# Editing an antibody Fv against a DUF1330 protein

The target was a DUF1330 domain-containing protein from Hyphomicrobiales.

Target sequence: MPAYVVIEVEVTEPAAYEEYRSQVPATIQKHGGKPLARGFTERLEGDTPFDRMSVIEFPDAETARTWFGSDEVRILNAMRQKSARSSAKLIVPS

Starting Fv, numbered sequentially along each chain: VH: EVKLLESGPGLVQPSQTLSLTCTVSGFSLTSNIHSWVRQPPGKGLEWIAAIFGSGFKEYNSALKSRLSINRDTSKSQVFLKMNSLQTEDTAIYFCTRKDFEIDFIYWGPGTMVTVSS VL: DIQMTQSPPSLSASLGDKVTITCQASQDILTDVAWYQQKPGKAPRQLIRYSSELSLGTPSRFSGSGSGRDFSFSISNVASEDIASYYCLQEFLPKTFGAGTKLEIK

This is the structural model for those sequences.
């Protein structure tokens, strides 16, 4: 069953964030994932600071967890956390 | 005022190594992205390589085995080295710098490299 | 690597026309496309970033659109200073330019 990773950000350090963002697609491809959507968000409701969102599909939740926890991606996740306010969540089947 | 200036050998022979220097002048040397792009005479643009603020590097896949991008931040210089030159490597070579403060991309005027026997 | 198929290779337009140039990516690249103008003998200049955002100093008669694999770039009210070659650039790594479109004014 497909699983989805949702990442929301507010960029605080643009140069470091670009370095993170530019490397992420190759890691997704290596793990059999697919970026579904990414962009600036229009606020329909709520007060969160996030103005950008990414949605990434993986074949299953185990694959998504392996991608997110891999050594290469852990380095990138640290770069994201230093360059943006950010959350990352996994949508799993109930 | 930020300016980029490429310098290189002009004429080189096949099988030799190309060494190019991009000198960056201006106010600020901050974490920015520097890249090389080339253009063979009468042809389109070809992205070659980039170096990021942390030192992360990426290369054009077809050229990667022959390329090296480096920098010396104390001298505000970015370097491109290309081994095993062929006549097909004849091009104008541009360096670029992305400035995140004003969200702008600077280009140098380019330097012509001719690879010929 | 991701290939960008740019069309047409050349265009001839009258002053005041609207022209459109397209690029198709070999895979989904979301909105990671920029458009560049290169006048003869000059370095390129970025006009559009993120598919549709005007870069600093780009006149509003230039526009871009598209997402996924299909992207368009348009010039409204073509002027004589628009004589140039135009290139799309996909910005996943490693980056790839389209082959370019030469615009002439008749």
């Amino acid at each position: 069953m497909p699983a989805y990773v949702v990442i929301e950000v507010e960029v605080t350090e643009p140069a470091a964030y670009e370095e993170y963002r530019s490397q992420v697609p190759a890691t997704i491809q290596k793990h059999g994932g697919k970026p579904l959507a990414r962009g600036f968000t229009e606020r329909l409701e709520g007060d969160t600071p996030f103005d950008r969102m990414s949605v990434i599909e993986f074949p299953d939740a185990e694959t998504a967890r392996t991608w997110f926890g891999s050594d290469e991606v852990r380095i990138l996740n640290a770069m994201r956390q230093k360059s943006a306010r950010s959350s990352a969540k996994l949508i799993v089947p109930s | 005022e930020v300016k980029l200036l490429e310098s290189g050998p002009g004429l080189v022979q096949p099988s030799q190594t190309l060494s190019l220097t991009c000198t960056v002048s201006g106010f600020s040397l901050t974490s920015n992205i520097h890249s090389w792009v080339r253009q063979p005479p009468g042809k389109g643009l070809e992205w070659i390589a980039a170096i990021f603020g942390s030192g992360f590097k990426e290369y054009n896949s077809a050229l990667k085995s022959r390329l090296s991008i480096n920098r010396d931040t104390s001298k505000s210089q970015v370097f491109l080295k290309m081994n095993s030159l062929q006549t097909e490597d004849t091009a104008i070579y541009f360096c670029t710098r992305k400035d995140f403060e004003i969200d702008f991309i600077y280009w140098g005027p380019g330097t012509m490299v001719t690879v010929s026997s | 690597d991701i290939q960008m198929t740019q069309s047409p290779p050349s265009l001839s337009a009258s002053l005041g026309d609207k022209v459109t140039i397209t690029c198709q990516a070999s895979q989904d690249i979301l909105t990671d496309v920029a458009w560049y103008q290169q006048k003869p003998g000059k370095a390129p200049r970025q006009l559009i970033r993120y598919s549709s955002e005007l870069s600093l100093g780009t006149p509003s008669r230039f526009s871009g659109s598209g997402s996924g694999r299909d992207f368009s770039f348009s010039i409204s009210n073509v002027a004589s200073e628009d004589i140039a070659s135009y290139y799309c650039l996909q910005e996943f790594l490693p980056k790839t330019f389209g082959a370019g479109t030469k615009l002439e004014i008749k």

Nothing was tested at the bench; all structures and effects on binding are a model's predictions.

1. The first round made H:S54→R/L:L30→Q (H: and L: mark the heavy and light chains; target residues have no prefix), and predicted affinity decreased sharply. H:S54 in CDR-H2 had hydrogen-bonded to E19 through both backbone and side chain, while L:L30 in CDR-L1 had packed against P35 and R38. The model could not place the variant reliably. Crowding by arginine or the loss of leucine's nonpolar surface could each have been responsible, and the starting design remained the current lead.

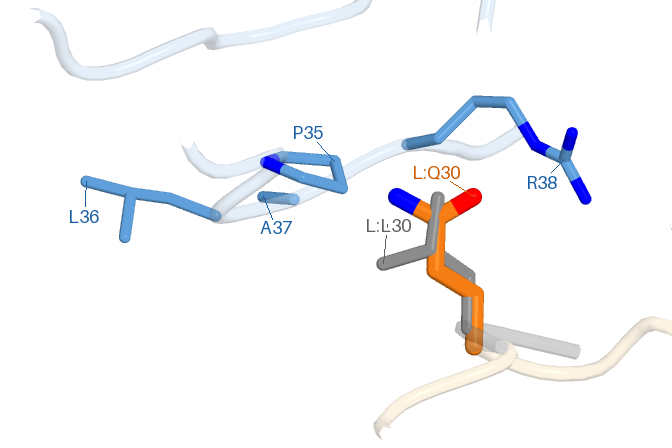
L:L30→Q is shown with the old side chain in gray, the new one in orange, and target residues P35, L36, A37 and R38 in blue. These views use one predicted model apiece and draw its polar contacts as dashes; the discussion ignores those that don't recur across predictions.

2. H:G53→A/L:D32→N brought a large predicted loss. H:G53 in CDR-H2 had only grazed E19, whereas L:D32 in CDR-L1 had formed salt bridges with R21 and R38. No dependable binding mode emerged. Asparagine keeps aspartate's shape but lacks its charge, and alanine restricts a backbone that glycine leaves free, so either edit was a plausible cause.

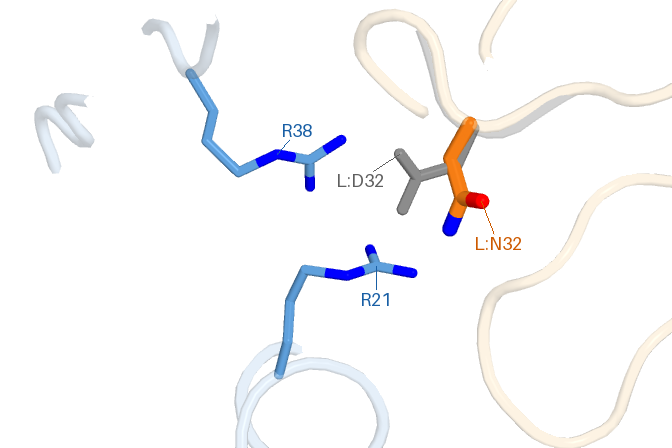
L:D32→N is overlaid on the earlier design's pose beside target R21 and R38.

3. With H:F56→P/L:L93→G, the modelled interaction got weaker. H:F56 in CDR-H2 had rested against Q23, and L:L93 in CDR-L3 against S22, both on a target helix. The edits removed nonpolar surface and probably changed loop flexibility, but the new complex was too uncertain to interpret.

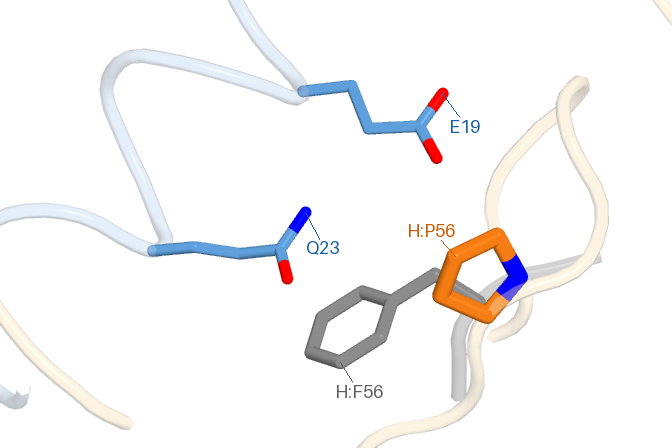
H:F56→P appears on the earlier design's pose with target E19 and Q23.

4. H:S31→T left predicted affinity essentially unchanged. Serine and threonine both just brushed A15 from this CDR-H1 position, so the extra methyl group apparently found little to do. The edit was not kept.

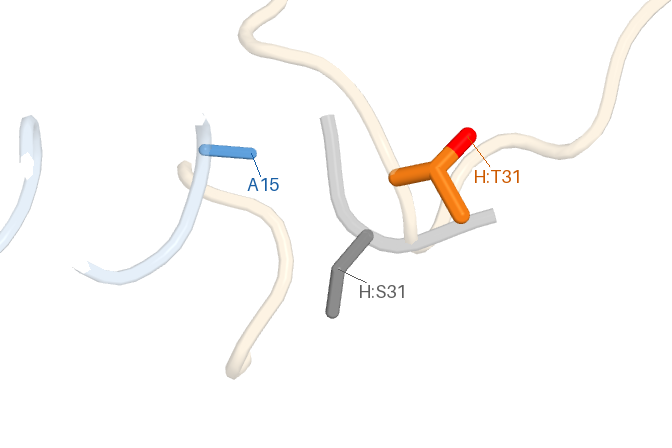
H:S31→T is shown next to target A15.

5. The predicted effect of H:I33→W/H:F52→R was strongly negative. H:I33 in CDR-H1 had lain against E18, and H:F52 in CDR-H2 against E19 and S22. An arginine near glutamates might look attractive, yet the model found no convincing placement. Tryptophan may have been too bulky, or arginine poorly accommodated; the pair could not separate these explanations.

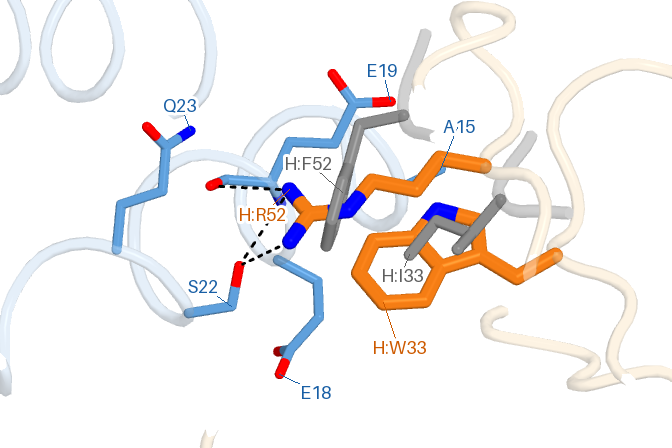
H:I33→W/H:F52→R is drawn with target A15, E18, E19, S22 and Q23.

6. L:L30→N alone produced a large predicted loss. Leucine had packed against P35 and R38 on a target strand, and without it the binding mode became uncertain. Proline's ring and arginine's carbon stem both offer nonpolar surface, which probably suits leucine better than an amide. That reading also fitted the glutamine of round 1.

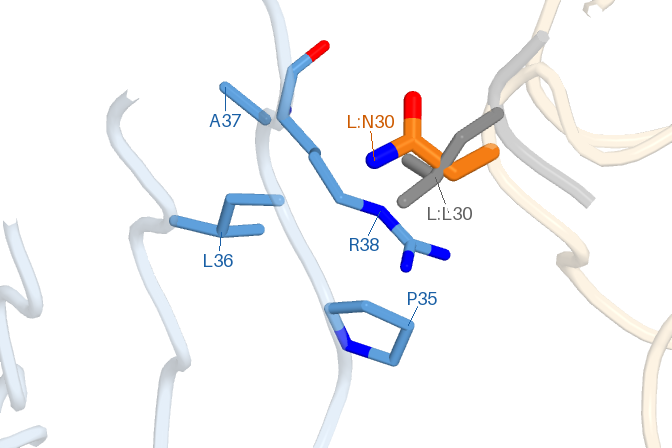
L:L30→N is shown beside target P35, L36, A37 and R38.

7. After H:F52→P, predicted affinity increased, and the variant became the current lead. Phenylalanine had packed against E19 and S22; proline met Q23 instead, and the Fv shifted on the target. H:S54 gained a backbone hydrogen bond to Q23 and contact with M79, while H:S31 settled against A15. In exchange, H:S54 lost its side-chain hydrogen bond to E19, H:F56 its packing against Q23, and H:F100 its contact with P14. The compact, rigid proline may have let CDR-H2 sit more favorably along the helix.

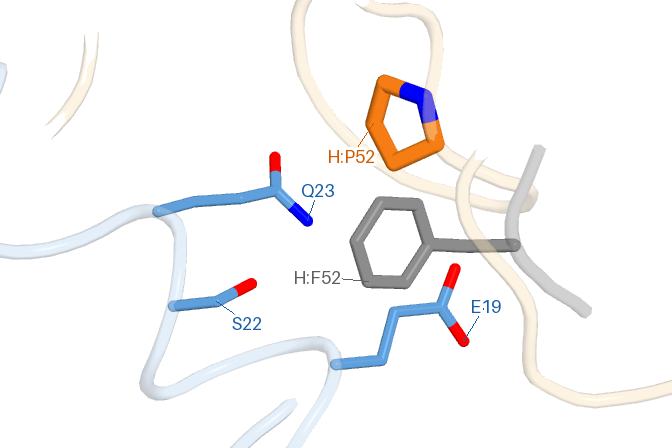
H:F52→P is drawn with target E19, S22 and Q23.

8. H:S31→Y/H:F100→G, made on the new lead, left the modelled interaction much weaker. H:S31 had been touching A15 and hydrogen-bonding to E19, while H:F100 in CDR-H3 had covered A15, E18 and E19. The variant had no trustworthy placement. Glycine removed a broad packing surface, and tyrosine may have been too long to reproduce serine's hydrogen bond.

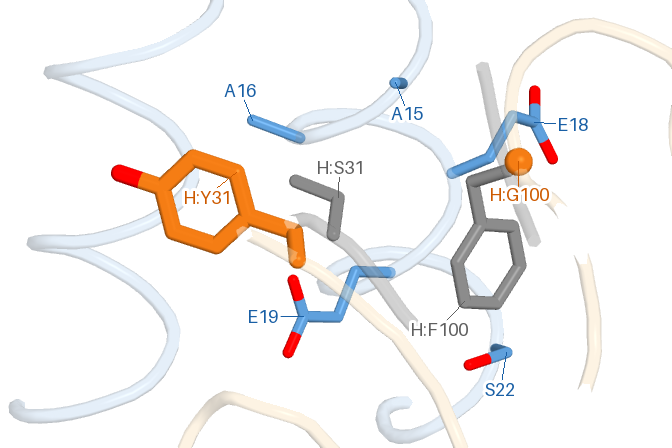
H:S31→Y/H:F100→G is overlaid on the earlier pose with target A15, A16, E18, E19 and S22.

9. Predicted affinity decreased steeply with L:D32→Q/L:L93→W. L:D32 had still been paired with R21 and R38, whereas L:L93 had only skimmed S22, Q23, A26 and Q29. New contacts could not be assigned with confidence. As in round 2, the loss accompanied removal of the aspartate's charge, although the bulky tryptophan could also have been responsible.

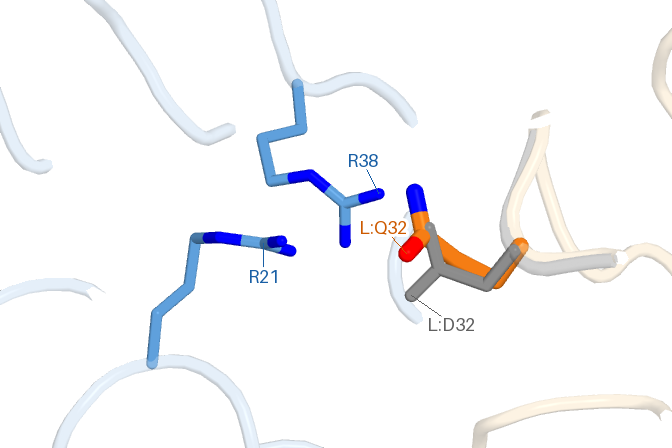
L:D32→Q appears on the earlier pose next to target R21 and R38.

10. H:F100→L had a strongly negative predicted effect. Without the ring that had spanned A15, E18 and E19, the model no longer settled on a binding mode. Because leucine is also hydrophobic, this single edit suggested that the helix surface needed phenylalanine's size or flat shape, consistent with the glycine result in round 8.

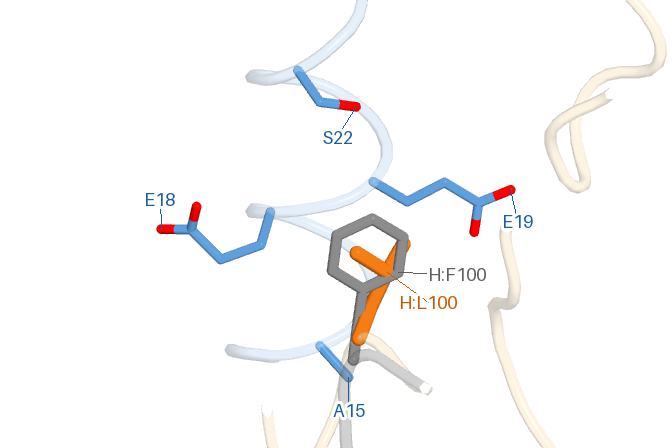
H:F100→L is superimposed on the earlier pose with target A15, E18, E19 and S22.

11. H:F56→R gave a large predicted loss. In the shifted pose, H:F56 had packed against E72, I75 and L76, with a backbone hydrogen bond to Q23. The arginine variant could not be positioned reliably. Although E72 offered an opposite charge, the nonpolar I75 and L76 probably favored an aromatic ring over a flexible, charged side chain.

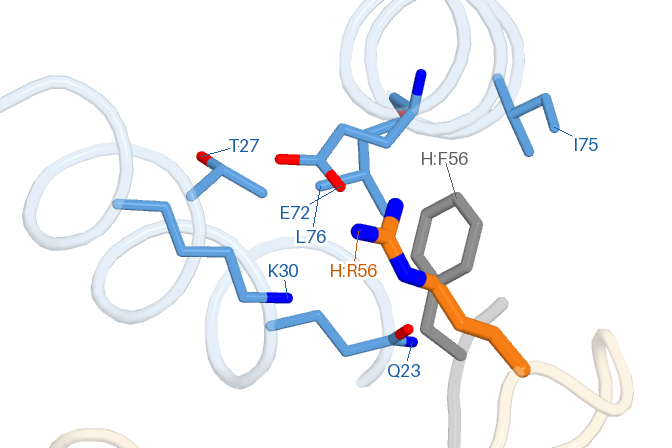
H:F56→R is laid onto the earlier pose among target Q23, T27, K30, E72, I75 and L76.

12. With L:L93→I, predicted affinity decreased. Leucine had made only glancing contacts with S22, Q23, A26 and Q29, while isoleucine packed against A26. The contacts did not explain the loss, a reminder that closer packing need not improve a design.

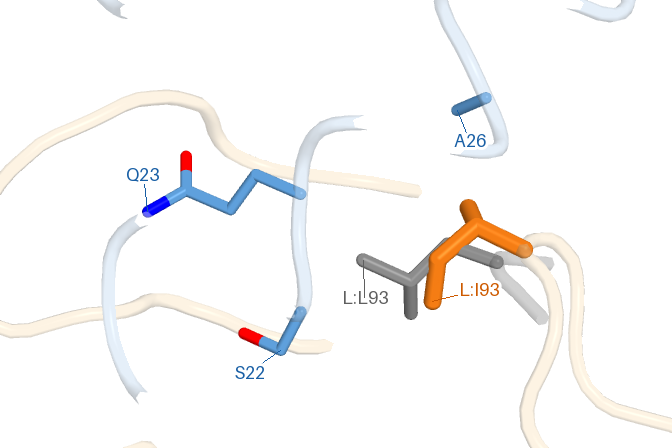
L:L93→I is shown with target S22, Q23 and A26.

13. H:E101→D/L:F92→I yielded a predicted gain, and both edits joined the current lead. In CDR-H3, the shorter H:D101 kept the negative charge but loosened the contact with A15. In CDR-L3, L:I92 retained nonpolar packing against P25 and gave up P35. Elsewhere, L:I2 gained contact with Q29, and L:D32 lost its salt bridge to R21. These changes did not readily account for the gain, and neither edit could be credited alone.

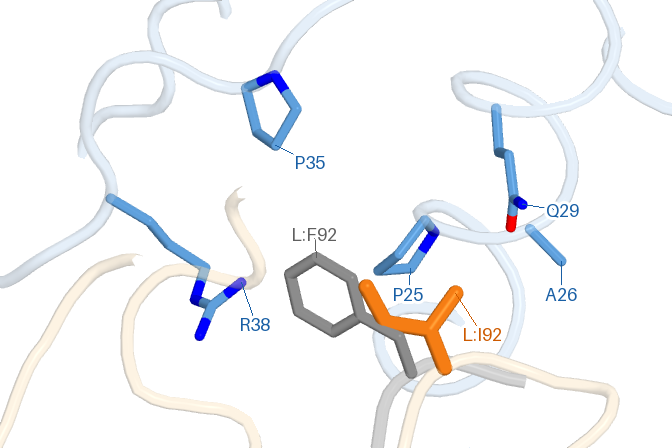
L:F92→I is drawn with target P25, A26, Q29, P35 and R38.

14. The modelled interaction got far weaker with H:P52→Y/H:F100→L. H:P52 had rested against Q23, and H:F100 across A15, E18, E19 and S22; the variant's placement was unresolved. The leucine edit had already caused a large predicted loss in round 10, so this pair revealed little about tyrosine.

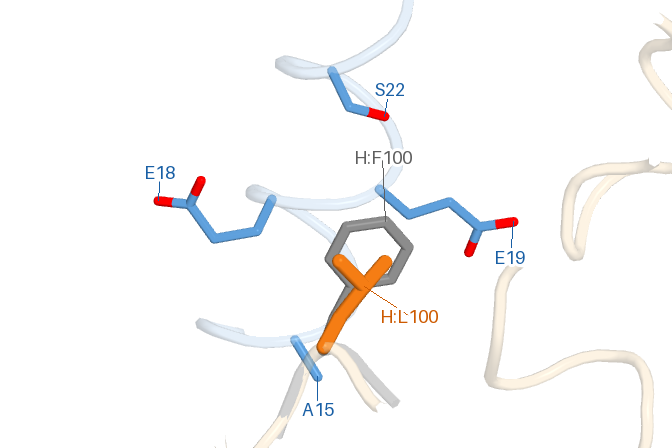
H:F100→L is overlaid on the earlier pose beside target A15, E18, E19 and S22.

15. For H:F56→Y/L:L93→M, the predicted effect was positive, and both edits were carried forward. H:Y56 kept an aromatic ring against E72 and I75, though the L76 contact and backbone hydrogen bond to Q23 were gone. L:M93 only grazed A26. Target Q29 exchanged its contact with L:I2 for a hydrogen bond to L:Q27. Tyrosine's ring and hydroxyl may suit this partly polar patch, but its contribution was not separated from methionine's.

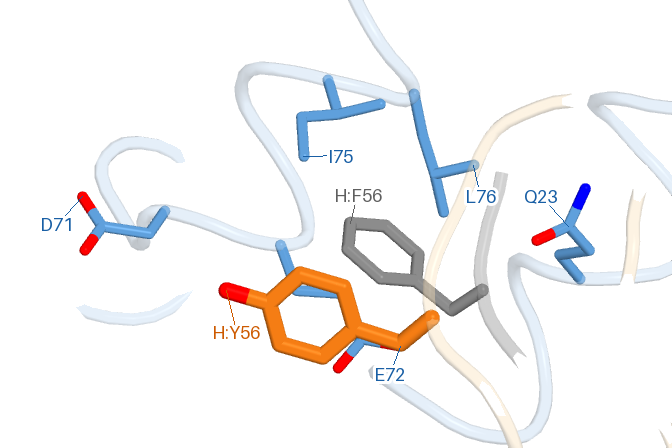
H:F56→Y is shown among target Q23, D71, E72, I75 and L76.

16. H:P52→Y, this time alone, caused a large predicted loss and was discarded. Tyrosine kept the Q23 contact and added E19, while L:I2 gained packing against Q29 and L:I92 against A26. However, H:S54 lost its backbone hydrogen bond to Q23, and H:Y56 left E72 and I75 for Q23. The loop's contacts thus resembled those with the original phenylalanine, suggesting that a bulky residue here kept its neighbors from their more favorable positions.

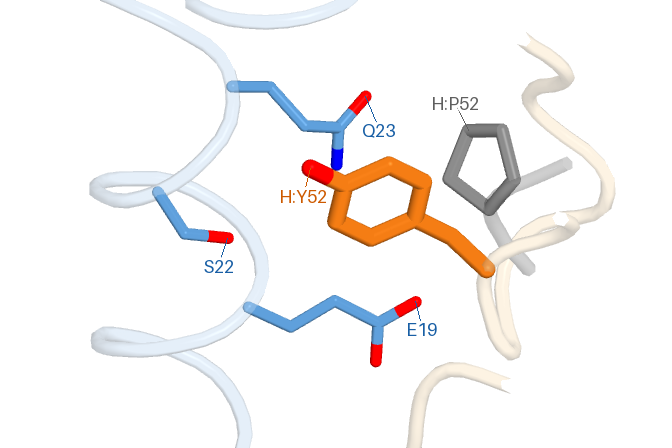
H:P52→Y is drawn beside target E19, S22 and Q23.

The best design overall came from round 15 and carried H:F52→P/H:F56→Y/H:E101→D/L:F92→I/L:L93→M. It showed a large predicted gain over the start, and its interface was modelled with confidence.

Final sequence: VH: EVKLLESGPGLVQPSQTLSLTCTVSGFSLTSNIHSWVRQPPGKGLEWIAAIPGSGYKEYNSALKSRLSINRDTSKSQVFLKMNSLQTEDTAIYFCTRKDFDIDFIYWGPGTMVTVSS VL: DIQMTQSPPSLSASLGDKVTITCQASQDILTDVAWYQQKPGKAPRQLIRYSSELSLGTPSRFSGSGSGRDFSFSISNVASEDIASYYCLQEIMPKTFGAGTKLEIK

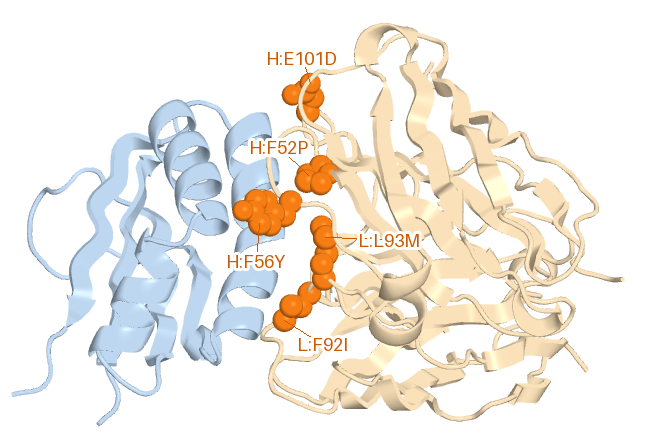
The whole final complex is shown with the target in pale blue, the binder in pale orange, and side chains that differ from the start as orange spheres.

On the heavy chain, the predictions favored a close fit along the target helix bearing E19 and Q23. That meant phenylalanine at H:100, lying across A15, E18, E19 and S22, and a compact proline at H:52 against Q23. The small residues H:S31, H:G53 and H:S54 supplied hydrogen bonds to E19, with H:S54 also reaching Q23, although threonine was tolerated at H:31 in the starting design. An aromatic ring at H:56 was favored against E72 and I75.

On the light chain, the predictions favored nonpolar leucine at L:30 against the strand from P35 to R38. They also pointed to a negative charge at L:32 opposite R38, isoleucine at L:92 against P25, and methionine at the lightly engaged L:93, though these preferences rested on paired edits.

The clearest things to avoid, each a predicted loss on its own, were tyrosine at H:52, arginine at H:56, leucine at H:100, asparagine at L:30 and, less severely, isoleucine at L:93. Extra contact at an edited residue did not ensure a predicted gain, so each edit was best judged together with what happened to its neighbors.